# Substitutions in a minibinder against bacterial ferredoxin

The target was a bacterial ferredoxin, possibly a single domain of it: MLRQGTGRVADVPSPPPKEPLMHQLSSEMQACIRSCLDCYQHCQHMALTTCLEKGGDHVAPDHFRLMIDCAEACRAAAALMINHSPYHAEFCRLCAQICRDCAASCEELDGMEACVRACRQCAQACEAMAASP

The starting design was a 71-residue helical minibinder: MSLRERLREIEKRAIELAKELGNPEAIKALEELEKEVEKEVEENPDSEYSEEIQFILFLIRKILQFQRANQ

Folding the sequences together gives this model.
């Protein structure tokens, strides 16, 4: 009458190995985490350096707020994945949407190519994570 | 000076101060700008410029957060 895996989804048939896999992140999740942290770094740092230096449209309220929102979403998505949160897949779906919007906003602006690439890579990784929870 | 002009000057000054990373005097000046904008929020909660005021406060706070982390 001993049942491990309290809180498991009942429809998953295979029992997991008892300990080593419970503390490991899959290679796919680790890559998604790295993409999120890279996007967080690019969005926050460039907003507060490149965007402020260039001024004008780079500091437009919708753009600047979106850059900061994207950075915060990416950091949170990484944290939820690291924590094995049951909410990580749903949060990654939202994070991917925010990253796509941020990439589109950056694409309209001079000198933001690194942020565009980081946001698109993160959006793609998060979409894959959301589709395969 | 009109409110809109004051807000533009505050924003412009905050952006200039943001370029002085690691300067304690710049951080202090940013804190004074923050207080000035906070006072405007308190005195004019239904201002027609409410969105601009809120954005400038958000901007100043993010600059301060970044500057303090780099002290």
């Amino acid at each position: 009458m001993l049942r491990q895996g309290t809180g498991r989804v009942a429809d998953v048939p295979s029992p997991p190995p008892k300990e080593p896999l419970m503390h490991q992140l899959s290679s796919e999740m680790q890559a998604c985490i790295r993409s999120c942290l890279d996007c967080y770094q690019h969005c926050q740092h460039m907003a507060l350096t490149t965007c402020l230096e260039k001024g004008g449209d780079h500091v437009a309220p919708d753009h600047f707020r979106l850059m900061i929102d994207c950075a915060e979403a990416c950091r949170a998505a990484a944290a939820l994945m690291i924590n094995h949160s049951p909410y990580h897949a749903e949060f990654c779906r939202l994070c991917a949407q925010i990253c796509r919007d941020c990439a589109a906003s950056c694409e309209e602006l001079d000198g933001m190519e690194a942020c565009v690439r980081a946001c698109r890579q993160c959006a793609q990784a998060c979409e894959a994570m959301a589709a395969s929870p | 000076m009109s409110l809109r002009e004051r807000l533009r000057e505050i924003e412009k000054r905050a952006i200039e101060l943001a370029k002085e990373l690691g300067n304690p005097e710049a951080i202090k000046a940013l804190e004074e700008l923050e207080k000035e904008v906070e006072k405007e929020v308190e005195e004019n909660p239904d201002s027609e410029y409410s969105e601009e005021i809120q954005f400038i406060l958000f901007l100043i706070r993010k600059i301060l957060q970044f500057q303090r982390a780099n002290q």

All structures were modelled, and every effect on binding was a computational judgement of the predicted interface rather than a measurement.

The binder lay against a helical face of the target, mainly through its third helix. Binder F55 rested on target P61 and F64, F58 on F64, R65 and I68, and L59 on V59 and F64. Binder K62 lay against target I68 and formed a salt bridge with E72. Further along, binder I63 met target L52, and F66 covered H45, L48 and T49. From the first helix, I15 also reached target L52.

Each variant was built on, and compared with, the best design so far, called the incumbent. Substituted positions always belong to the binder.

## Variant 1: R8K

R8, in the first helix, had no lasting contact with the target. The R8K variant was predicted to bind about as well as the incumbent and was not kept. Lysine made no contact either, and it preserved the positive charge.

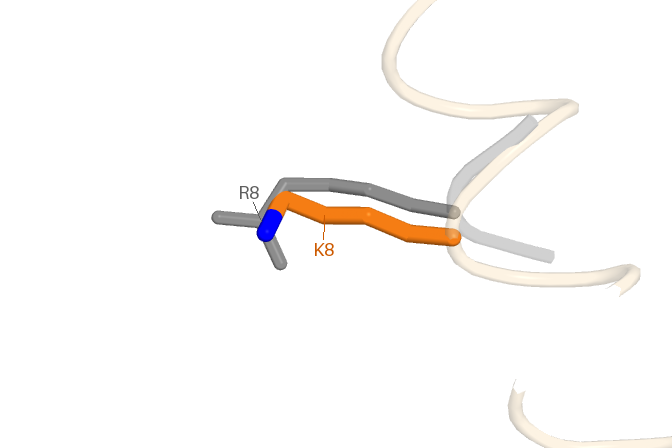
R8K, with no target residue near enough to draw; close-ups show old side chains in gray, new ones in orange and target residues in blue. The close-ups each come from a single predicted structure, whose polar contacts are dashed; only those that persist from model to model count as bonds in the text.

## Variant 2: E11Q, D46K, K62Q

E11 grazed target V59, D46 sat in a loop clear of the target, and K62 touched target I68 and paired with E72. Together the substitutions strengthened predicted binding, and this variant became the incumbent.

Q11 still grazed V59, and K46 made no contact. Q62 gave up the salt bridge but lay against both F64 and I68. A neutral side chain may suit that hydrophobic surface, although the gain could not be assigned to any one substitution.

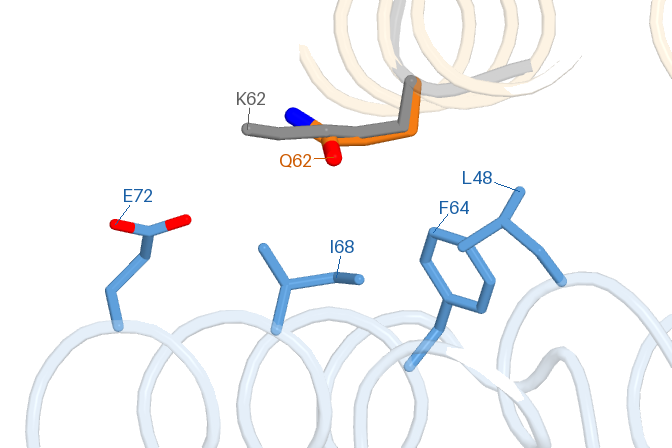
K62Q beside target L48, F64, I68 and E72.

## Variant 3: F58V

F58 lay across target F64, R65 and I68. Under F58V, predicted affinity fell sharply, and the incumbent stayed.

V58 held no stable contact, and a new hydrogen bond from binder Q62 to target Q44 did not compensate. Valine was probably too short to reach the surface the ring had covered.

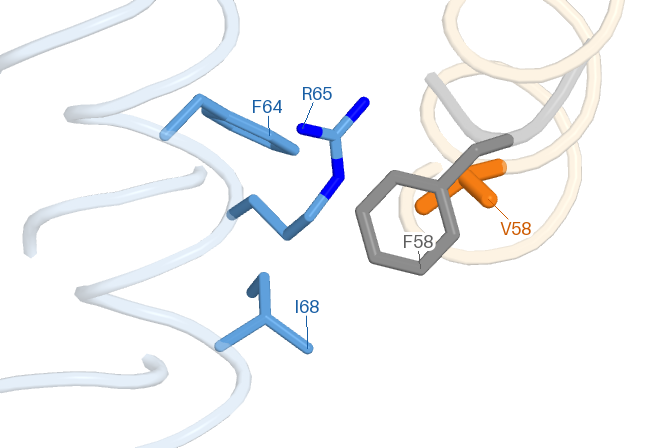
F58V beside target F64, R65 and I68.

## Variant 4: K19Y, F58V, L59K, F66S

K19 brushed target L52 and E53. F58 covered target F64, R65 and I68, L59 touched F64, and F66 covered H45, L48 and T49. The variant was predicted to be a far weaker binder and was discarded.

It had no reliable pose from which to read contacts. F58V had been costly alone, and burying a lysine and losing another ring may have added to the damage.

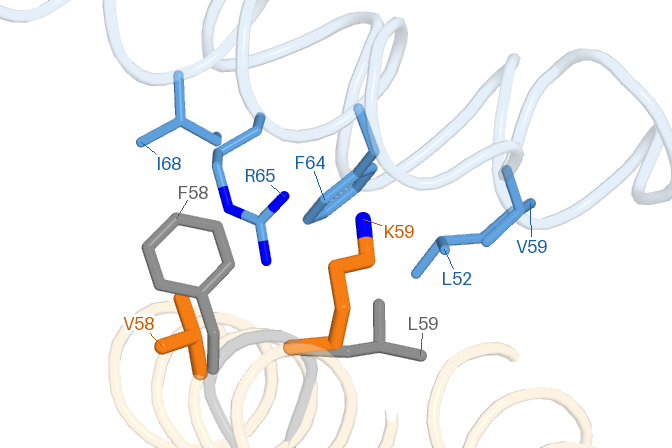
F58V and L59K, laid onto the earlier design's pose, with target L52, V59, F64, R65 and I68.

## Variant 5: L21I

L21 occupied a loop and did not engage the target. L21I left predicted binding essentially unchanged and was not adopted. Isoleucine, a similarly sized hydrophobic residue, also stayed out of the interface.

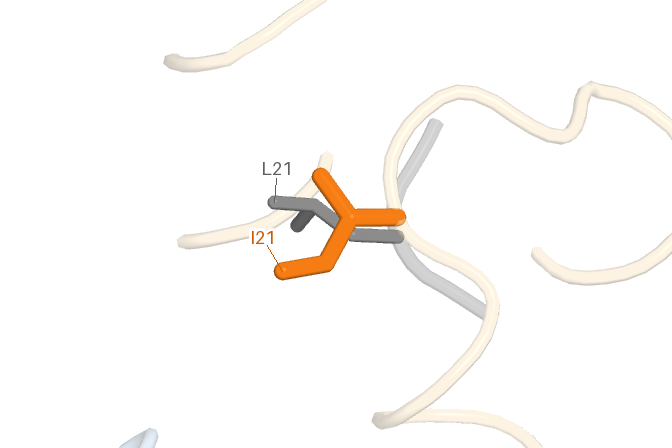
L21I, with no target residue within drawing range.

## Variant 6: L21I, K46E, Y49L, I56V

L21, K46 and Y49 lay in loops and I56 in the third helix, none in steady contact with the target. Under these substitutions, computed affinity hardly moved, so the incumbent remained. The new residues made no contacts either, which probably explained why even a charge reversal was tolerated.

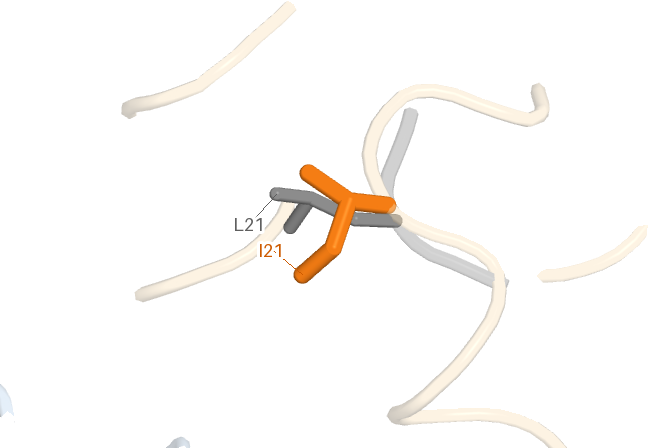
L21I, with no target residue close enough to appear.

## Variant 7: Q11Y, A18M, F58W, I63V

Q11 grazed target V59 and A18 grazed L52. F58 rested on target F64, R65 and I68, and I63 on L52. This variant was predicted to bind much more weakly and was dropped.

Its placement on the target was uncertain. Larger side chains at 11, 18 and 58 may have crowded the interface, but their effects could not be separated from the shortening at 63.

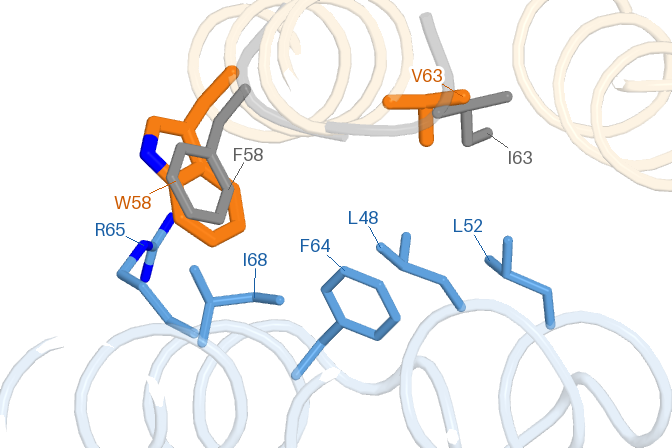
F58W and I63V with target L48, L52, F64, R65 and I68.

## Variant 8: K19R, F55M, L59V, Q62H

K19 lightly touched target L52 and E53. F55 lay on target P61, F64 and R65, L59 on F64, and Q62 on F64 and I68. The substitutions greatly weakened predicted binding, and none was kept.

No dependable complex emerged. Changing 55, 59 and 62 together plausibly disrupted the enclosure of target F64.

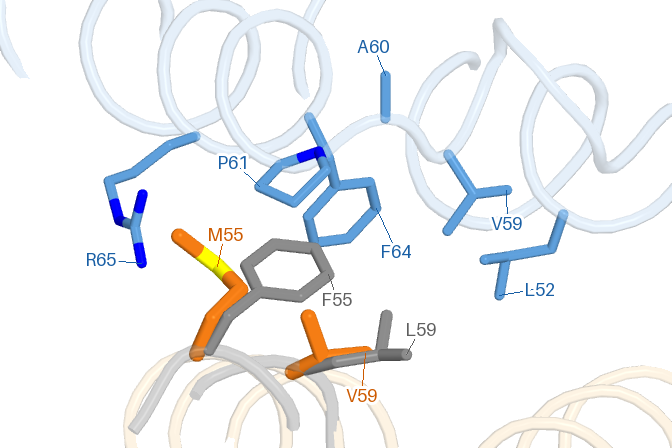
F55M and L59V, overlaid on the earlier design's pose, with target L52, V59, A60, P61, F64 and R65.

## Variant 9: F58L, L59F, I63A, F66M

F58 covered target F64, R65 and I68, while L59 met F64, I63 met L52, and F66 covered H45, L48 and T49. With these substitutions, predicted affinity dropped steeply, and the incumbent stood.

The pose was unresolved. Every replacement was hydrophobic, suggesting that side-chain shape mattered as well as hydrophobicity.

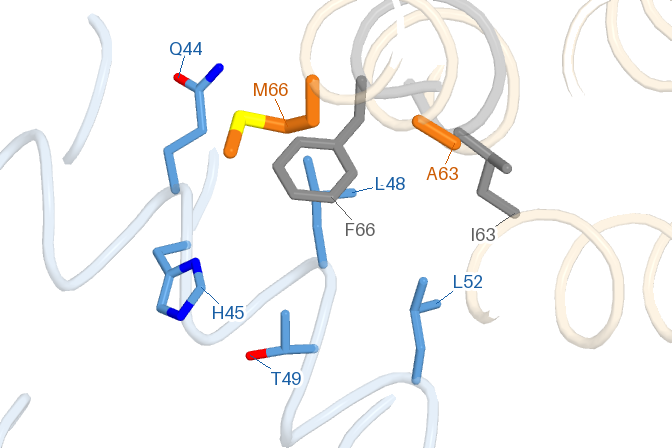
F66M and I63A with target Q44, H45, L48, T49 and L52.

## Variant 10: R4K, Q54E, F58Y, R61Q

R4, in the first helix, and Q54 and R61, in the third, made no steady contacts. F58 lay on target F64, R65 and I68. The variant was predicted to be a stronger binder and became the incumbent.

Y58 kept the same partners, E54 came into light contact with target R65, and K4 and Q61 stayed clear. Tyrosine preserved the flat ring, while adding a negative charge and removing a positive one may have favored the approach to R65. No substitution was tested alone.

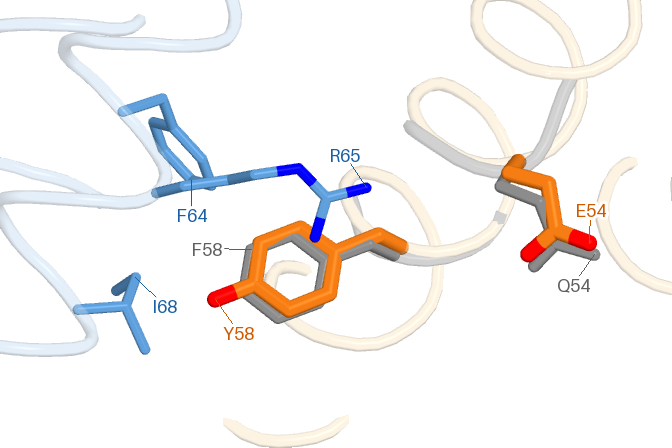
F58Y and Q54E beside target F64, R65 and I68.

## Variant 11: A18L, K19Q, L59P

A18 brushed target L52, K19 brushed E53, and L59 rested on F64. These substitutions made predicted binding far weaker and were set aside.

The binder could not be placed with confidence. Proline was a likely contributor, since it lacks the backbone hydrogen needed in the middle of a helix.

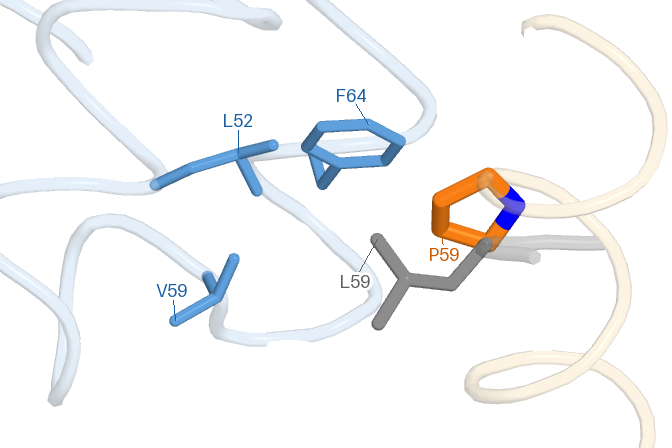
L59P, laid onto the earlier design's pose, with target L52, V59 and F64.

## Variant 12: I15A, L59K, I63V

I15 touched target L52, L59 touched F64, and I63 now touched both L48 and L52. Under this combination, computed affinity declined greatly, leaving the incumbent in place.

No trustworthy pose was found. Shorter side chains probably left target L52 poorly covered, while lysine brought a charge to the nonpolar surface by F64.

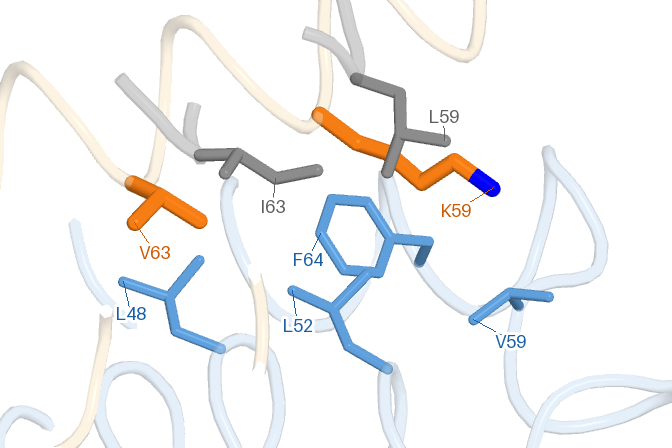
L59K and I63V with target L48, L52, V59 and F64.

## Variant 13: I15F, L59F, F66I

I15 lay against target L52, L59 against F64, and F66 against L48 and T49. The variant was predicted to bind far less well and was not retained.

Its binding mode was uncertain. Rings at 15 and 59 may have overfilled spaces suited to aliphatic residues, while isoleucine offered less surface at 66.

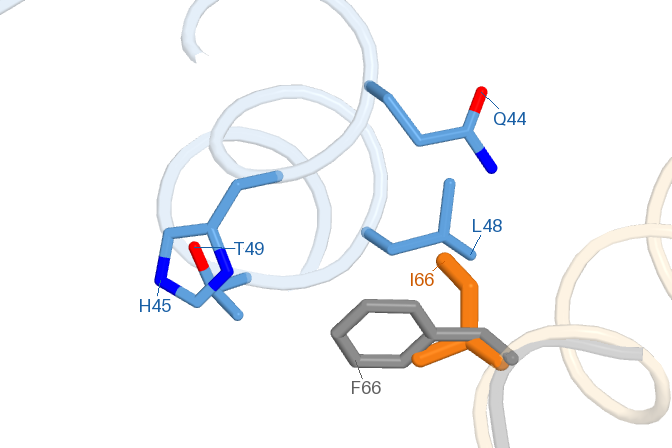
F66I, overlaid on the earlier design's pose, with target Q44, H45, L48 and T49.

## Variant 14: I15V, Y58I, F66G

I15 met target L52, Y58 covered F64, R65 and I68, and F66 met L48 and T49. The substitutions sharply reduced predicted binding and were discarded.

The model settled on no reliable arrangement. Each side chain had shrunk or vanished, probably stripping packing from both ends of the interface.

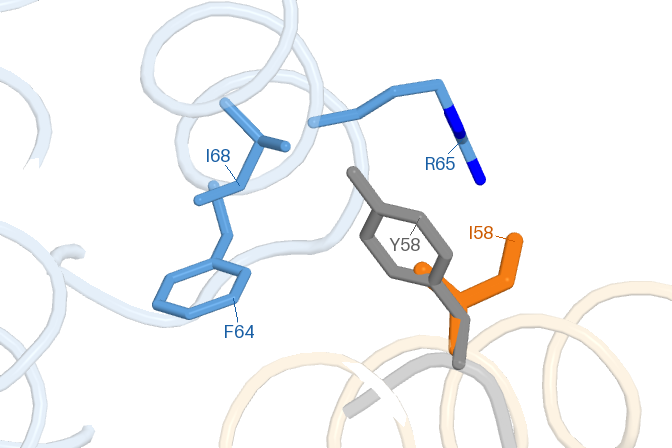
Y58I beside target F64, R65 and I68.

## Variant 15: E25N, E54Q, Q62K

E25, in the second helix, was clear of the target. E54 grazed target R65, and Q62 lay on F64 and I68. Under these substitutions, predicted affinity stayed about level, and the incumbent was retained.

N25 made no contact, and Q54 still grazed R65. K62 kept I68 and regained the salt bridge to E72, but lost F64, perhaps an even trade. The result cautioned against crediting the earlier gains to Q62 or E54 alone.

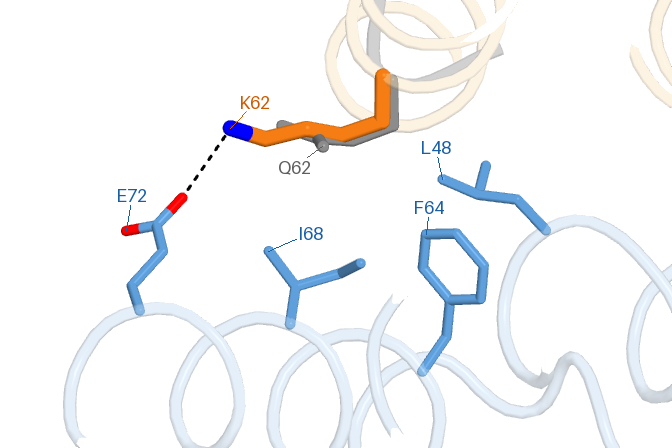
Q62K beside target L48, F64, I68 and E72.

## Variant 16: K19R, L59Y, Q62I, F66W

K19 brushed target E53, L59 touched F64, Q62 touched F64 and I68, and F66 touched L48 and T49. This variant was a much weaker binder in the prediction and was dropped.

Its pose could not be established. Added bulk at 59 and 66 may have kept the helix from seating.

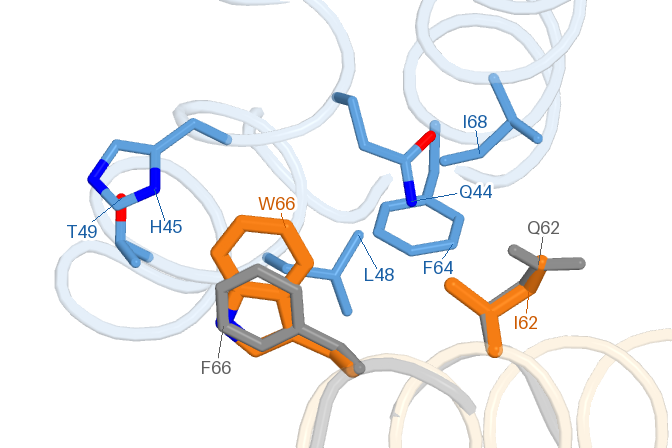
F66W and Q62I, laid onto the earlier design's pose, with target Q44, H45, L48, T49, F64 and I68.

## Variant 17: A18G

A18, in the first helix, made glancing contact with target L52. A18G strengthened predicted binding and was carried forward.

G18 lightly touched both L48 and L52, and binder K19 now rested against target E53. Glycine usually destabilizes helices, but losing the methyl group may have let this one settle closer to the target.

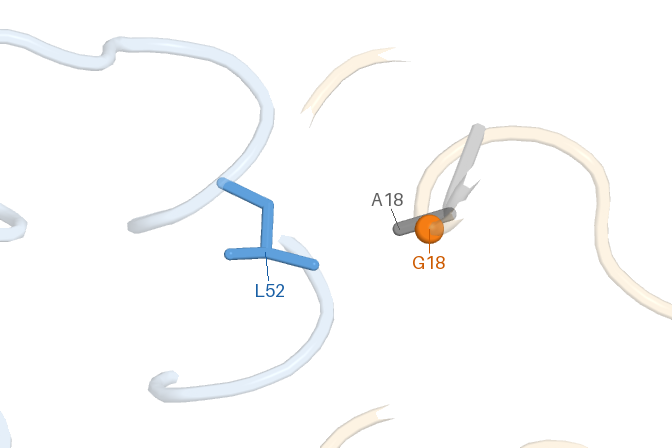
A18G beside target L52.

## Variant 18: K19R, E54A, I63M, F66Y

K19 lay against target E53, E54 grazed R65, I63 met L48 and L52, and F66 covered H45, L48 and T49. With these substitutions, predicted affinity went down, and the incumbent stayed.

R19 touched L52 and E53 and hydrogen-bonded to the L52 backbone, while A54 and M63 kept the earlier partners. Y66 lay on Q44, H45 and L48 and hydrogen-bonded to H45, but lost T49. These contacts did not clearly explain the decline.

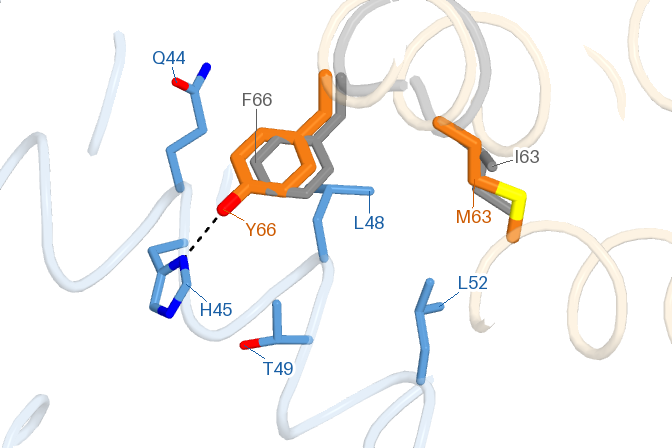
F66Y and I63M with target Q44, H45, L48, T49 and L52.

## The final design and what the target favored

The best design was variant 17, carrying R4K, E11Q, A18G, D46K, Q54E, F58Y, R61Q and K62Q. It had a confidently modelled interface and was predicted to bind far better than the start.

Its sequence was: MSLKERLREIQKRAIELGKELGNPEAIKALEELEKEVEKEVEENPKSEYSEEIEFILYLIQQILQFQRANQ

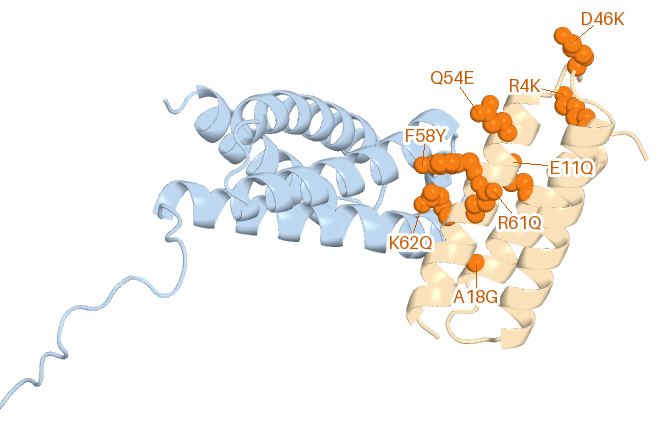
The final complex, with the target in pale blue, the binder in pale orange and side chains that differ from the start as orange spheres.

The predictions favored a close-fitting, mostly hydrophobic helical face. Around target P61, F64, R65 and I68, this meant phenylalanine at binder 55, phenylalanine or tyrosine at 58, and leucine at 59. Either glutamine or lysine served at 62, so the salt bridge to target E72 appeared optional.

Around target H45, L48, T49 and L52, the predictions favored isoleucine at binder 15 and 63 and phenylalanine at 66. Glycine was preferred to alanine at 18, with K19 resting on target E53. Substitutions confined to positions away from the interface mattered little.

The clearest change to avoid was replacing the ring at 58 with a short side chain such as valine. The predictions also argued against charge, proline or a different shape at 59, and against reshaping 15, 55, 63 or 66, although those changes were only tried in combination. Extra hydrogen bonds did not by themselves signal stronger predicted binding.